# Substitutions in a minibinder against an Sm-like protein

The target was a putative snRNP Sm-like protein from the TACK group.

Target sequence: MSSAMRYLAKSMNGSVLVILKNGVYVRGILKSYDNHLNLILDNAEEIMEGNAKKLGKRVLIRGDNVIAISTQKIEIGEEE

Starting binder: MSEDEDFDEPIIRKIKADENNILTLRFENGGTVKYDADDGSATINVKSLSGKEWRLELFSERDGDRVIFFFEITKVKQ

Backbone model:
Amino acid sequence: MSSAMRYLAKSMNGSVLVILKNGVYVRGILKSYDNHLNLILDNAEEIMEGNAKKLGKRVLIRGDNVIAISTQKIEIGEEE
Amino acid sequence: MSEDEDFDEPIIRKIKADENNILTLRFENGGTVKYDADDGSATINVKSLSGKEWRLELFSERDGDRVIFFFEITKVKQ
Repeated sequence: MSSAMRYLAKSMNGSVLVILKNGVYVRGILKSYDNHLNLILDNAEEIMEGNAKKLGKRVLIRGDNVIAISTQKIEIGEEE
Repeated sequence: MSEDEDFDEPIIRKIKADENNILTLRFENGGTVKYDADDGSATINVKSLSGKEWRLELFSERDGDRVIFFFEITKVKQ
């Protein structure tokens, strides 16, 4: 099992932050993953400039858009 | 009594990666960490707003032509 898969396995059913290519951050509960980092998040929120926008009860994150994954609670509060 | 140590973990304001596979983390205290995916896993000391040291651990994995980053922050010493 790769380090990435081990990291995701221990993160199941917990809150994760996903950083995407376009500078969008998504936070939600990790419910599913695969070897290509396609993720299913429950209660996902898009985070932009410190504002959270609900995306839905279940959201698919395409693995090809993923840049980084963290379980760290991150407050993205930059204002411009 | 204890200050805000338990609520004082480092806060990340911005996260980005560039085309050279360098992950940049900008912290609320003004600090910046740059992690190069080619350097393998890394452990870096970072500071909270109150100046307490925490440990930032990073690694990356390649998936085809792209690099995916993973990181977490944990307390230093008990």

Every structure and every effect on binding described here was a computational prediction, not a measurement.

## Design 1

The starting binder, the first baseline, received Glu61 to Arg, Asp63 to Ala and Ile68 to Val. Glu61 had hydrogen-bonded to target Ser2 and Ala4, Asp63 had grazed target His36, and Ile68 had rested on target Leu37 and Val66.

With these substitutions, the complex was predicted to be about as stable as before, and the baseline stood. Arg61 bonded to the backbone of target Asn35 and Val68 kept both partners, suggesting an even exchange of contacts.

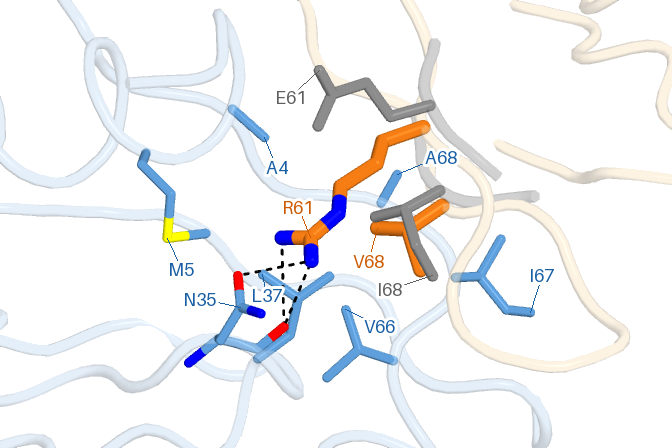
Glu61 to Arg and Ile68 to Val near target Asn35 and Leu37, with old side chains gray, new ones orange and target residues blue. These views use one predicted model apiece and draw its polar contacts as dashes; some don't hold up in repeat predictions, and the text doesn't count them.

## Design 2

Ile11 to Trp, Arg66 to Gln and Phe71 to Tyr came together. Ile11 had brushed target Glu75, Arg66 had hydrogen-bonded to the target backbone at Gly63 and Val66, and Phe71 had lain against target Ser70 and Ile74.

With these in place, predicted binding was weaker than for the baseline. Gln66 kept arginine's bonds, but the binder shifted, and neither its Tyr71 nor its Ile12 covered target Ile74, a possible cause.

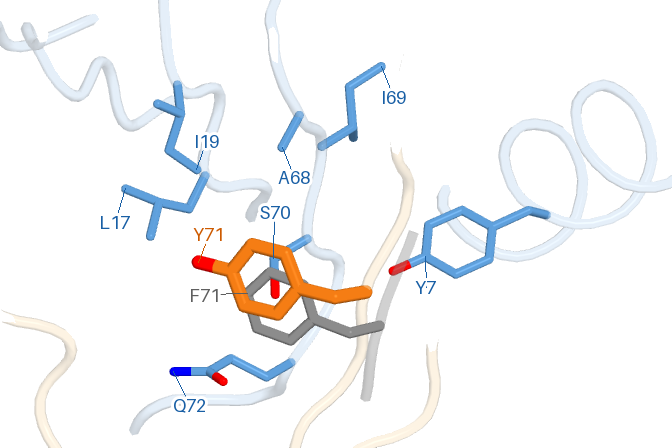
Phe71 to Tyr near target Ile19, Ala68 and Ser70.

## Design 3

Arg66 to Thr accompanied Phe70 to Leu. Besides its hydrogen bonds, Arg66 had contacted target Asp64, while Phe70 had nestled against target Ala4, Tyr7 and Ile69.

With this pair, modelled binding weakened. Thr66 lost the bonds, and Leu70 traded target Tyr7 for Leu8. Either shorter reach or lost aromatic packing could have been responsible.

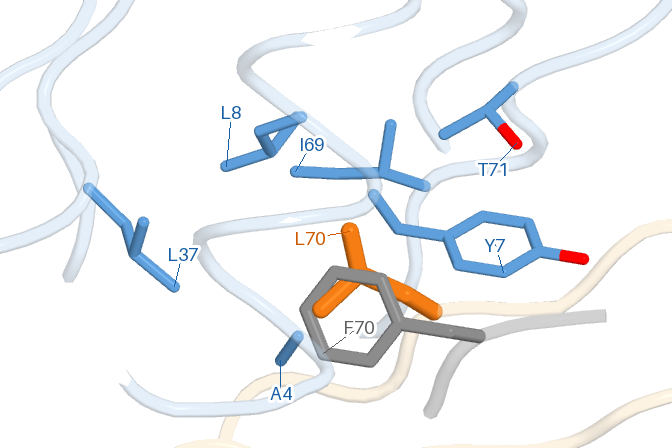
Phe70 to Leu near target Ala4, Tyr7 and Leu8.

## Design 4

Arg66 to Leu was paired with Ile73 to Asn. Arg66 had bonded to the target backbone, and Ile73 had leaned on target Gln72.

These substitutions were predicted to strongly disfavor binding. The binder could not be placed reliably, so no contacts were available to explain the loss.

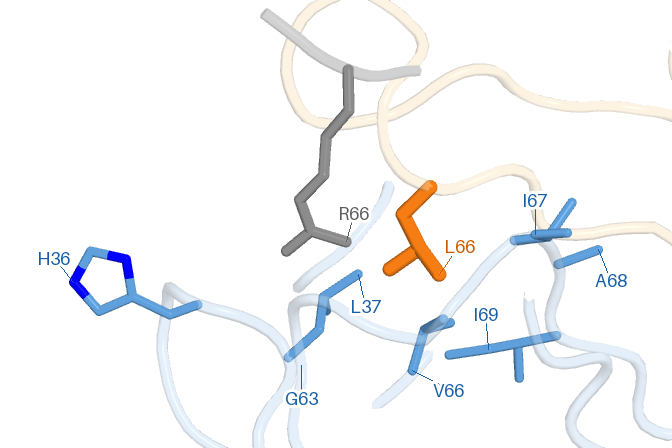
Arg66 to Leu near target Gly63 and Val66, with the variant overlaid on the baseline pose.

## Design 5

The substitutions were Ile68 to Arg and Phe69 to Met. Ile68 had touched target Leu37 and Val66. Phe69 had covered target Ala68 and paired, backbone to backbone, with target Ile67 and Ile69.

Computed affinity was maintained, and the baseline was kept. Met69 preserved the strand pairing, which uses only main-chain atoms. Arg68 bonded to the target backbone at His36 and Gly63, perhaps offsetting the bonds that binder Arg66 lost.

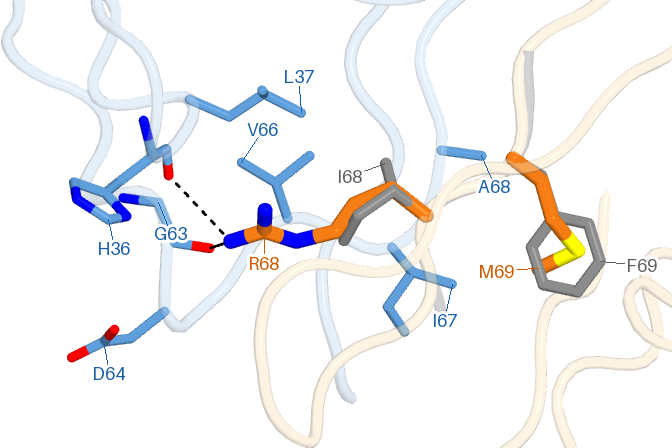
Ile68 to Arg and Phe69 to Met near target His36, Gly63 and Ala68.

## Design 6

Glu9 to Met and Arg13 to Leu altered a loop and the binder's first strand. Glu9 had only skimmed target Gln72, and Arg13 target Glu75 and Ile76.

Given both, the variant was expected to surpass the baseline in binding, and it became the new baseline. Met9 made only glancing contacts, but Leu13 settled on target Gly77. Binder Ile11 and Ile12 gained packing against target Ile76, and Ile12 paired with the backbone of target Glu75. A closer hold on the target's C-terminal tail probably helped, though neither substitution was tested alone.

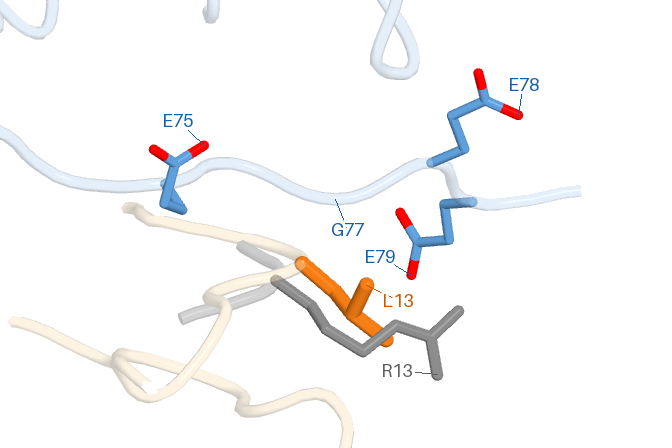
Arg13 to Leu near target Glu75 and Gly77.

## Design 7

Asp63 to Ile replaced a fifth-strand residue that had scarcely reached target His36.

With isoleucine there, the complex was predicted to be more stable, and the substitution was carried forward. Ile63 packed against target Leu37, whose nonpolar side chain likely suited it better than a carboxylate.

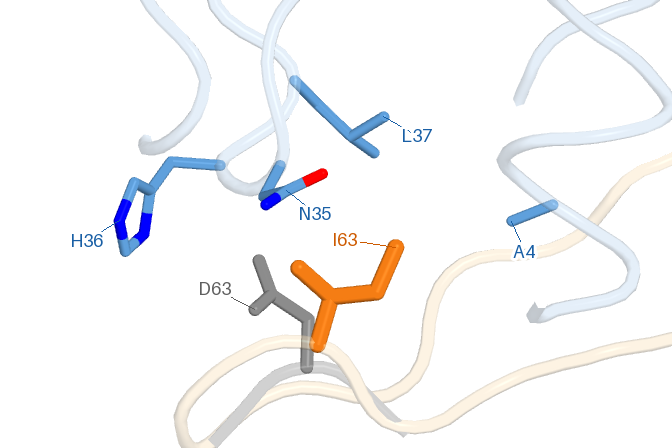
Asp63 to Ile near target His36 and Leu37.

## Design 8

Ile12 to Thr came with Arg66 to Pro. Ile12 had lain on target Ile74 and Ile76 and paired with the tail's backbone, while Arg66 had bonded to target Gly63 and Val66.

With both in place, modelled binding was weaker than for the baseline. Thr12 had no lasting contact, and Pro66 merely grazed target Lys21. Either loss could have mattered, and proline, lacking an amide hydrogen, may also have disturbed its strand.

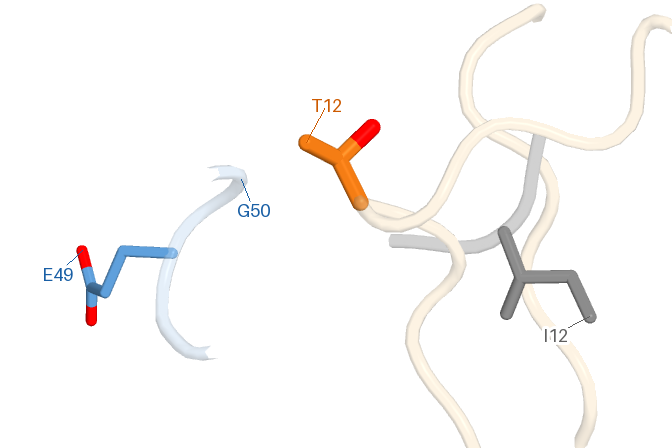
Ile12 to Thr with target Glu49 and Gly50, the old binder overlaid on the new pose.

## Design 9

Ile68 to Val was combined with Glu72 to Pro. Ile68 had touched target Leu37 and Val66, and Glu72 had formed a salt bridge with target Lys10.

With these changes, predicted binding weakened. Val68 kept only target Leu37, and Pro72 met target Tyr7 but made no salt bridge. Since Design 1 had tolerated valine, proline in the pairing strand seemed the likelier cause.

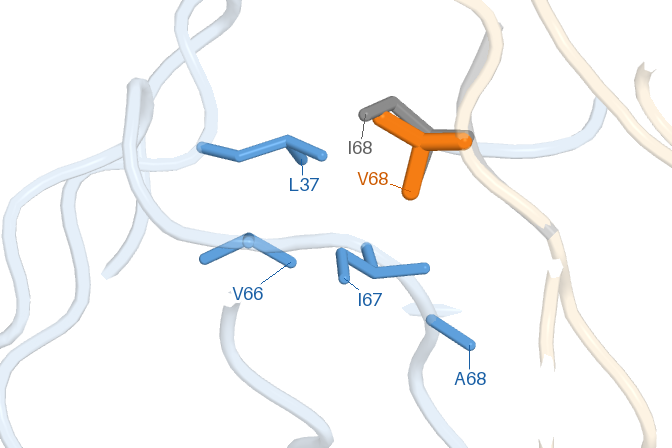
Ile68 to Val near target Leu37 and Val66.

## Design 10

This design carried Ile12 to Phe and Glu61 to Leu. Ile12 had contacted target Ile74 and Ile76, and Glu61 had hydrogen-bonded to target Ser2 and the backbone of target Ser3 and Ala4.

The pair was computed to disfavor binding. Phe12 lost target Ile76, and Leu61 only rested on target Ala4. Glutamate can cap the exposed amides at the start of a helix, so losing that role may have contributed, although Design 1 had tolerated arginine there.

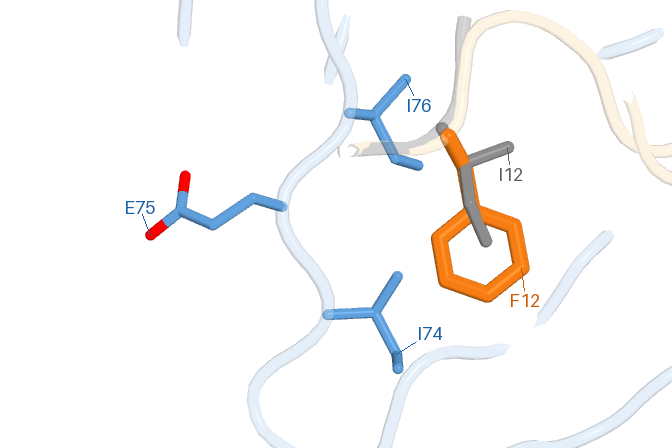
Ile12 to Phe near target Ile74, Glu75 and Ile76.

## Design 11

Asp6 to Arg, Glu72 to Asn and Ile73 to Phe were introduced. Asp6 had lacked a steady partner, Glu72 had bridged to target Lys10, and Ile73 had contacted target Gln72 and Ile74.

Predicted affinity increased, and all three entered the baseline. Asn72 exchanged the salt bridge for hydrogen bonds to target Tyr7, Ser70 and Thr71, while Arg6 stayed free and Phe73 kept the same partners. An amide both donates and accepts hydrogen bonds, which plausibly suited these hydroxyl-bearing residues, but its contribution was not isolated.

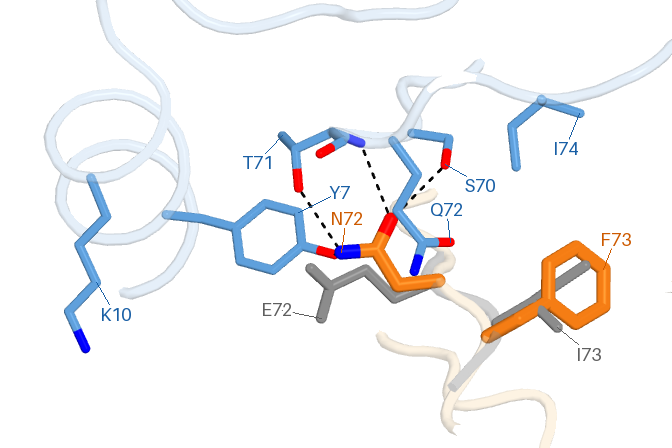
Glu72 to Asn and Ile73 to Phe near target Tyr7, Ser70, Thr71 and Ile74.

## Design 12

The binder received Ile12 to Met, Arg66 to Leu and Phe71 to Leu. Ile12 had held the target's tail, Arg66 had bonded to target Gly63 and Val66, and Phe71 had sat against target Ile19, Ile69 and Ser70.

The variant was expected to fall far short of the baseline in binding. The binder shifted, Met12 released the tail, Leu66 lost the hydrogen bonds, and Leu71 packed only against target Ser70. These losses probably compounded one another.

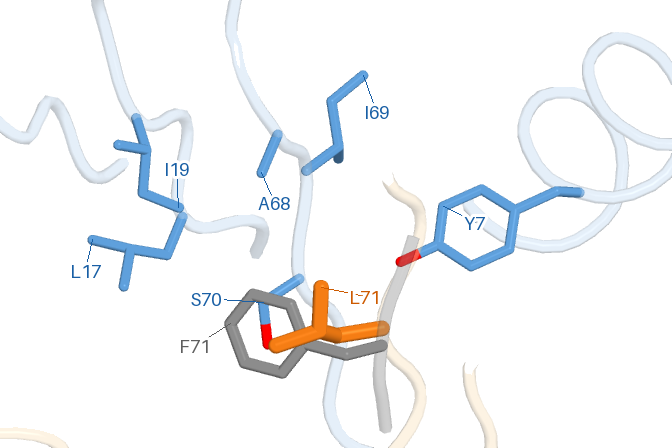
Phe71 to Leu near target Ile19, Ile69 and Ser70.

## Design 13

Ile68 to Val was tested alone, shortening a side chain that had touched target Leu37 and Val66.

With valine, the modelled complex was about as stable as before, and the baseline kept isoleucine. Val68 retained only target Leu37, suggesting that the other contact mattered little.

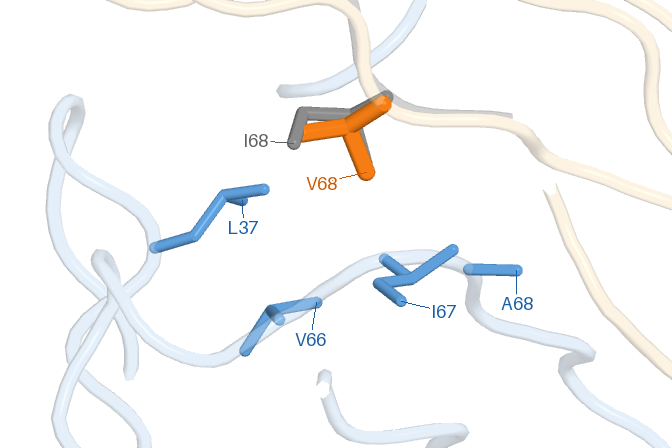
Ile68 to Val beside target Leu37 and Val66.

## Design 14

Ile12 to Tyr accompanied Phe73 to Met. Ile12 had run alongside target Glu75 through Gly77, and Phe73 had covered target Ile74.

With these in place, predicted binding was weaker than for the baseline. The binder moved, Tyr12 met target Gln72, Met73 hardly touched the target, and binder Arg26 lost its salt bridge to target Glu79. Loosening of the tail was the likely cost.

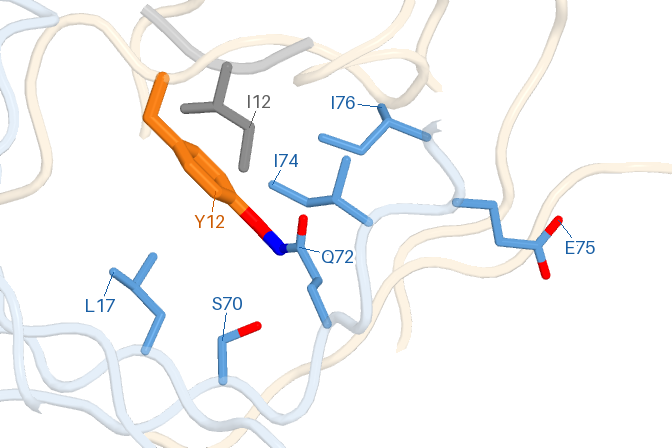
Ile12 to Tyr near target Gln72, Ile74 and Ile76.

## Design 15

Lys14 to Leu came with Phe71 to Asn. Lys14 had only brushed target Tyr25 and Glu79, whereas Phe71 had pressed against target Ile19, Ile69 and Ser70.

With this pair, computed binding weakened greatly. Leu14 remained peripheral. Asn71 hydrogen-bonded to target Ser70 but packed against neither isoleucine, and several tail contacts vanished. A small polar group probably could not replace the ring on this nonpolar patch.

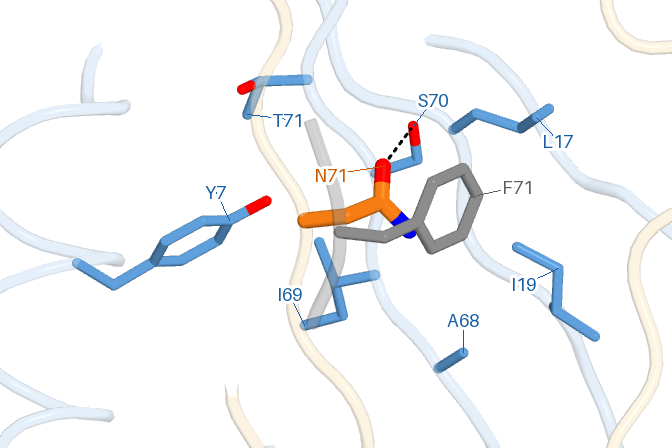
Phe71 to Asn near target Ile19, Ile69 and Ser70.

## Design 16

Lys34 to Ser and Leu49 to Lys joined Ile68 to Val. Only Ile68 had made steady contact, with target Leu37 and Val66.

The set had a neutral predicted influence on binding and was not retained. Val68 again kept target Leu37, while Ser34 and Lys49 stayed off the interface, consistent with Design 13.

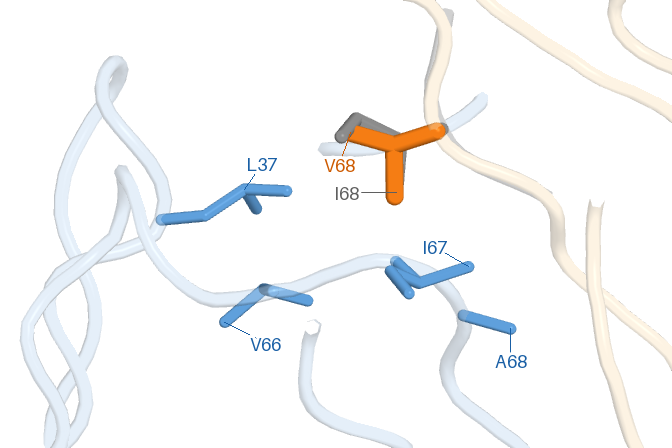
Ile68 to Val with target Leu37, Val66 and Ile67.

## Design 17

Leu49 to Lys alone changed a loop residue with no persistent target contact.

Expected affinity was maintained, and the baseline stood. Lys49 found no partner either, presumably leaving its charge with little influence.

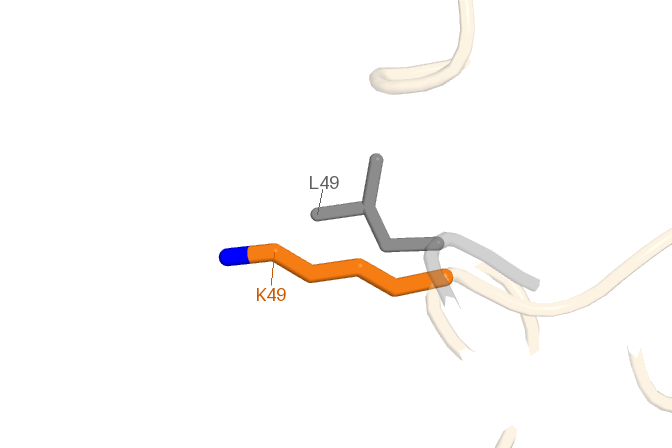
Leu49 to Lys, with no target residue close enough to draw.

## Design 18

Arg66 to Phe, Ile68 to Tyr and Phe73 to Val were combined. Arg66 had bonded to target Gly63 and Val66, Ile68 had touched target Leu37 and Val66, and Phe73 had contacted target Gln72 and Ile74.

The variant was expected to fall short of the baseline in binding. Tyr68 bonded to the backbone of target Gly63, but Phe66 lost arginine's bonds, binder Ile63 left target Leu37, and binder Asn72 lost part of its network. Val73 kept only target Ile74. The losses apparently outweighed the gains.

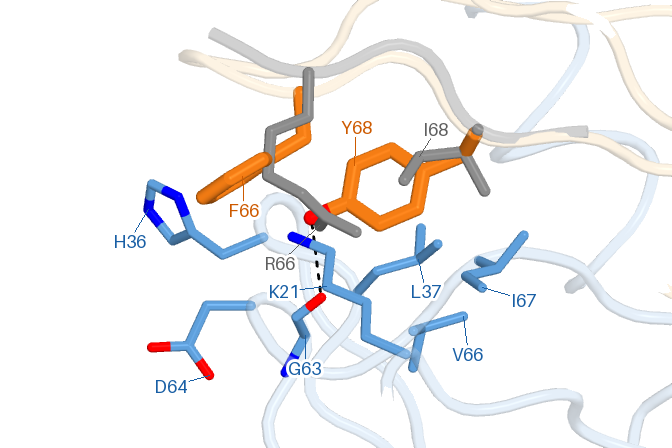
Ile68 to Tyr and Arg66 to Phe near target Lys21, Leu37 and Gly63.

## The resulting binder

Design 11 was the best overall, with a confidently modelled interface and far better predicted binding than the start. It carried Asp6 to Arg, Glu9 to Met, Arg13 to Leu, Asp63 to Ile, Glu72 to Asn and Ile73 to Phe.

Final sequence: MSEDERFDMPIILKIKADENNILTLRFENGGTVKYDADDGSATINVKSLSGKEWRLELFSERIGDRVIFFFNFTKVKQ

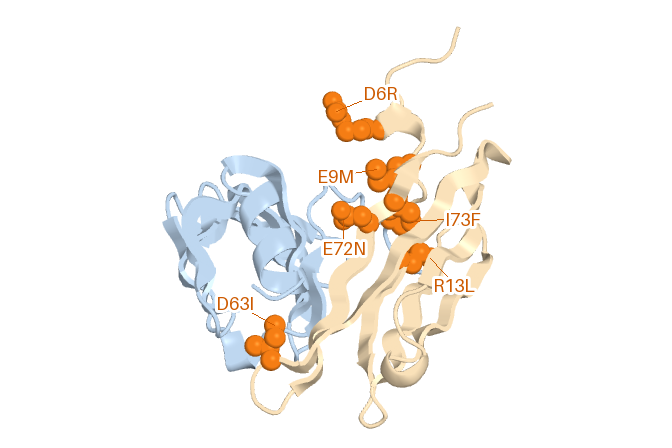
The final complex, with the target pale blue, the binder pale orange and substituted side chains as orange spheres.

## What the target wanted

The predictions favored a binder strand paired with target Ile67 and Ile69, presenting Phe70 to the target's N-terminal helix and Phe71 to target Ile19. They also favored a nonpolar residue at binder position 63 against target Leu37, the only gain traced to a single substitution. In combinations, they favored aliphatic residues at binder positions 11 to 13 along the target's tail, and a hydrogen-bonding amide at 72 beside phenylalanine at 73.

Binder position 68 tolerated valine and, in one combination, arginine, while the changes at 34 and 49 mattered little. Every design that replaced binder Ile12, Arg66 or Phe71, or put proline in the pairing strand, was predicted to bind less well. Those substitutions always came with others, so individual blame remained uncertain, but the predictions favored keeping a branched aliphatic side chain at 12, a long hydrogen-bond donor at 66 and a nonpolar ring at 71.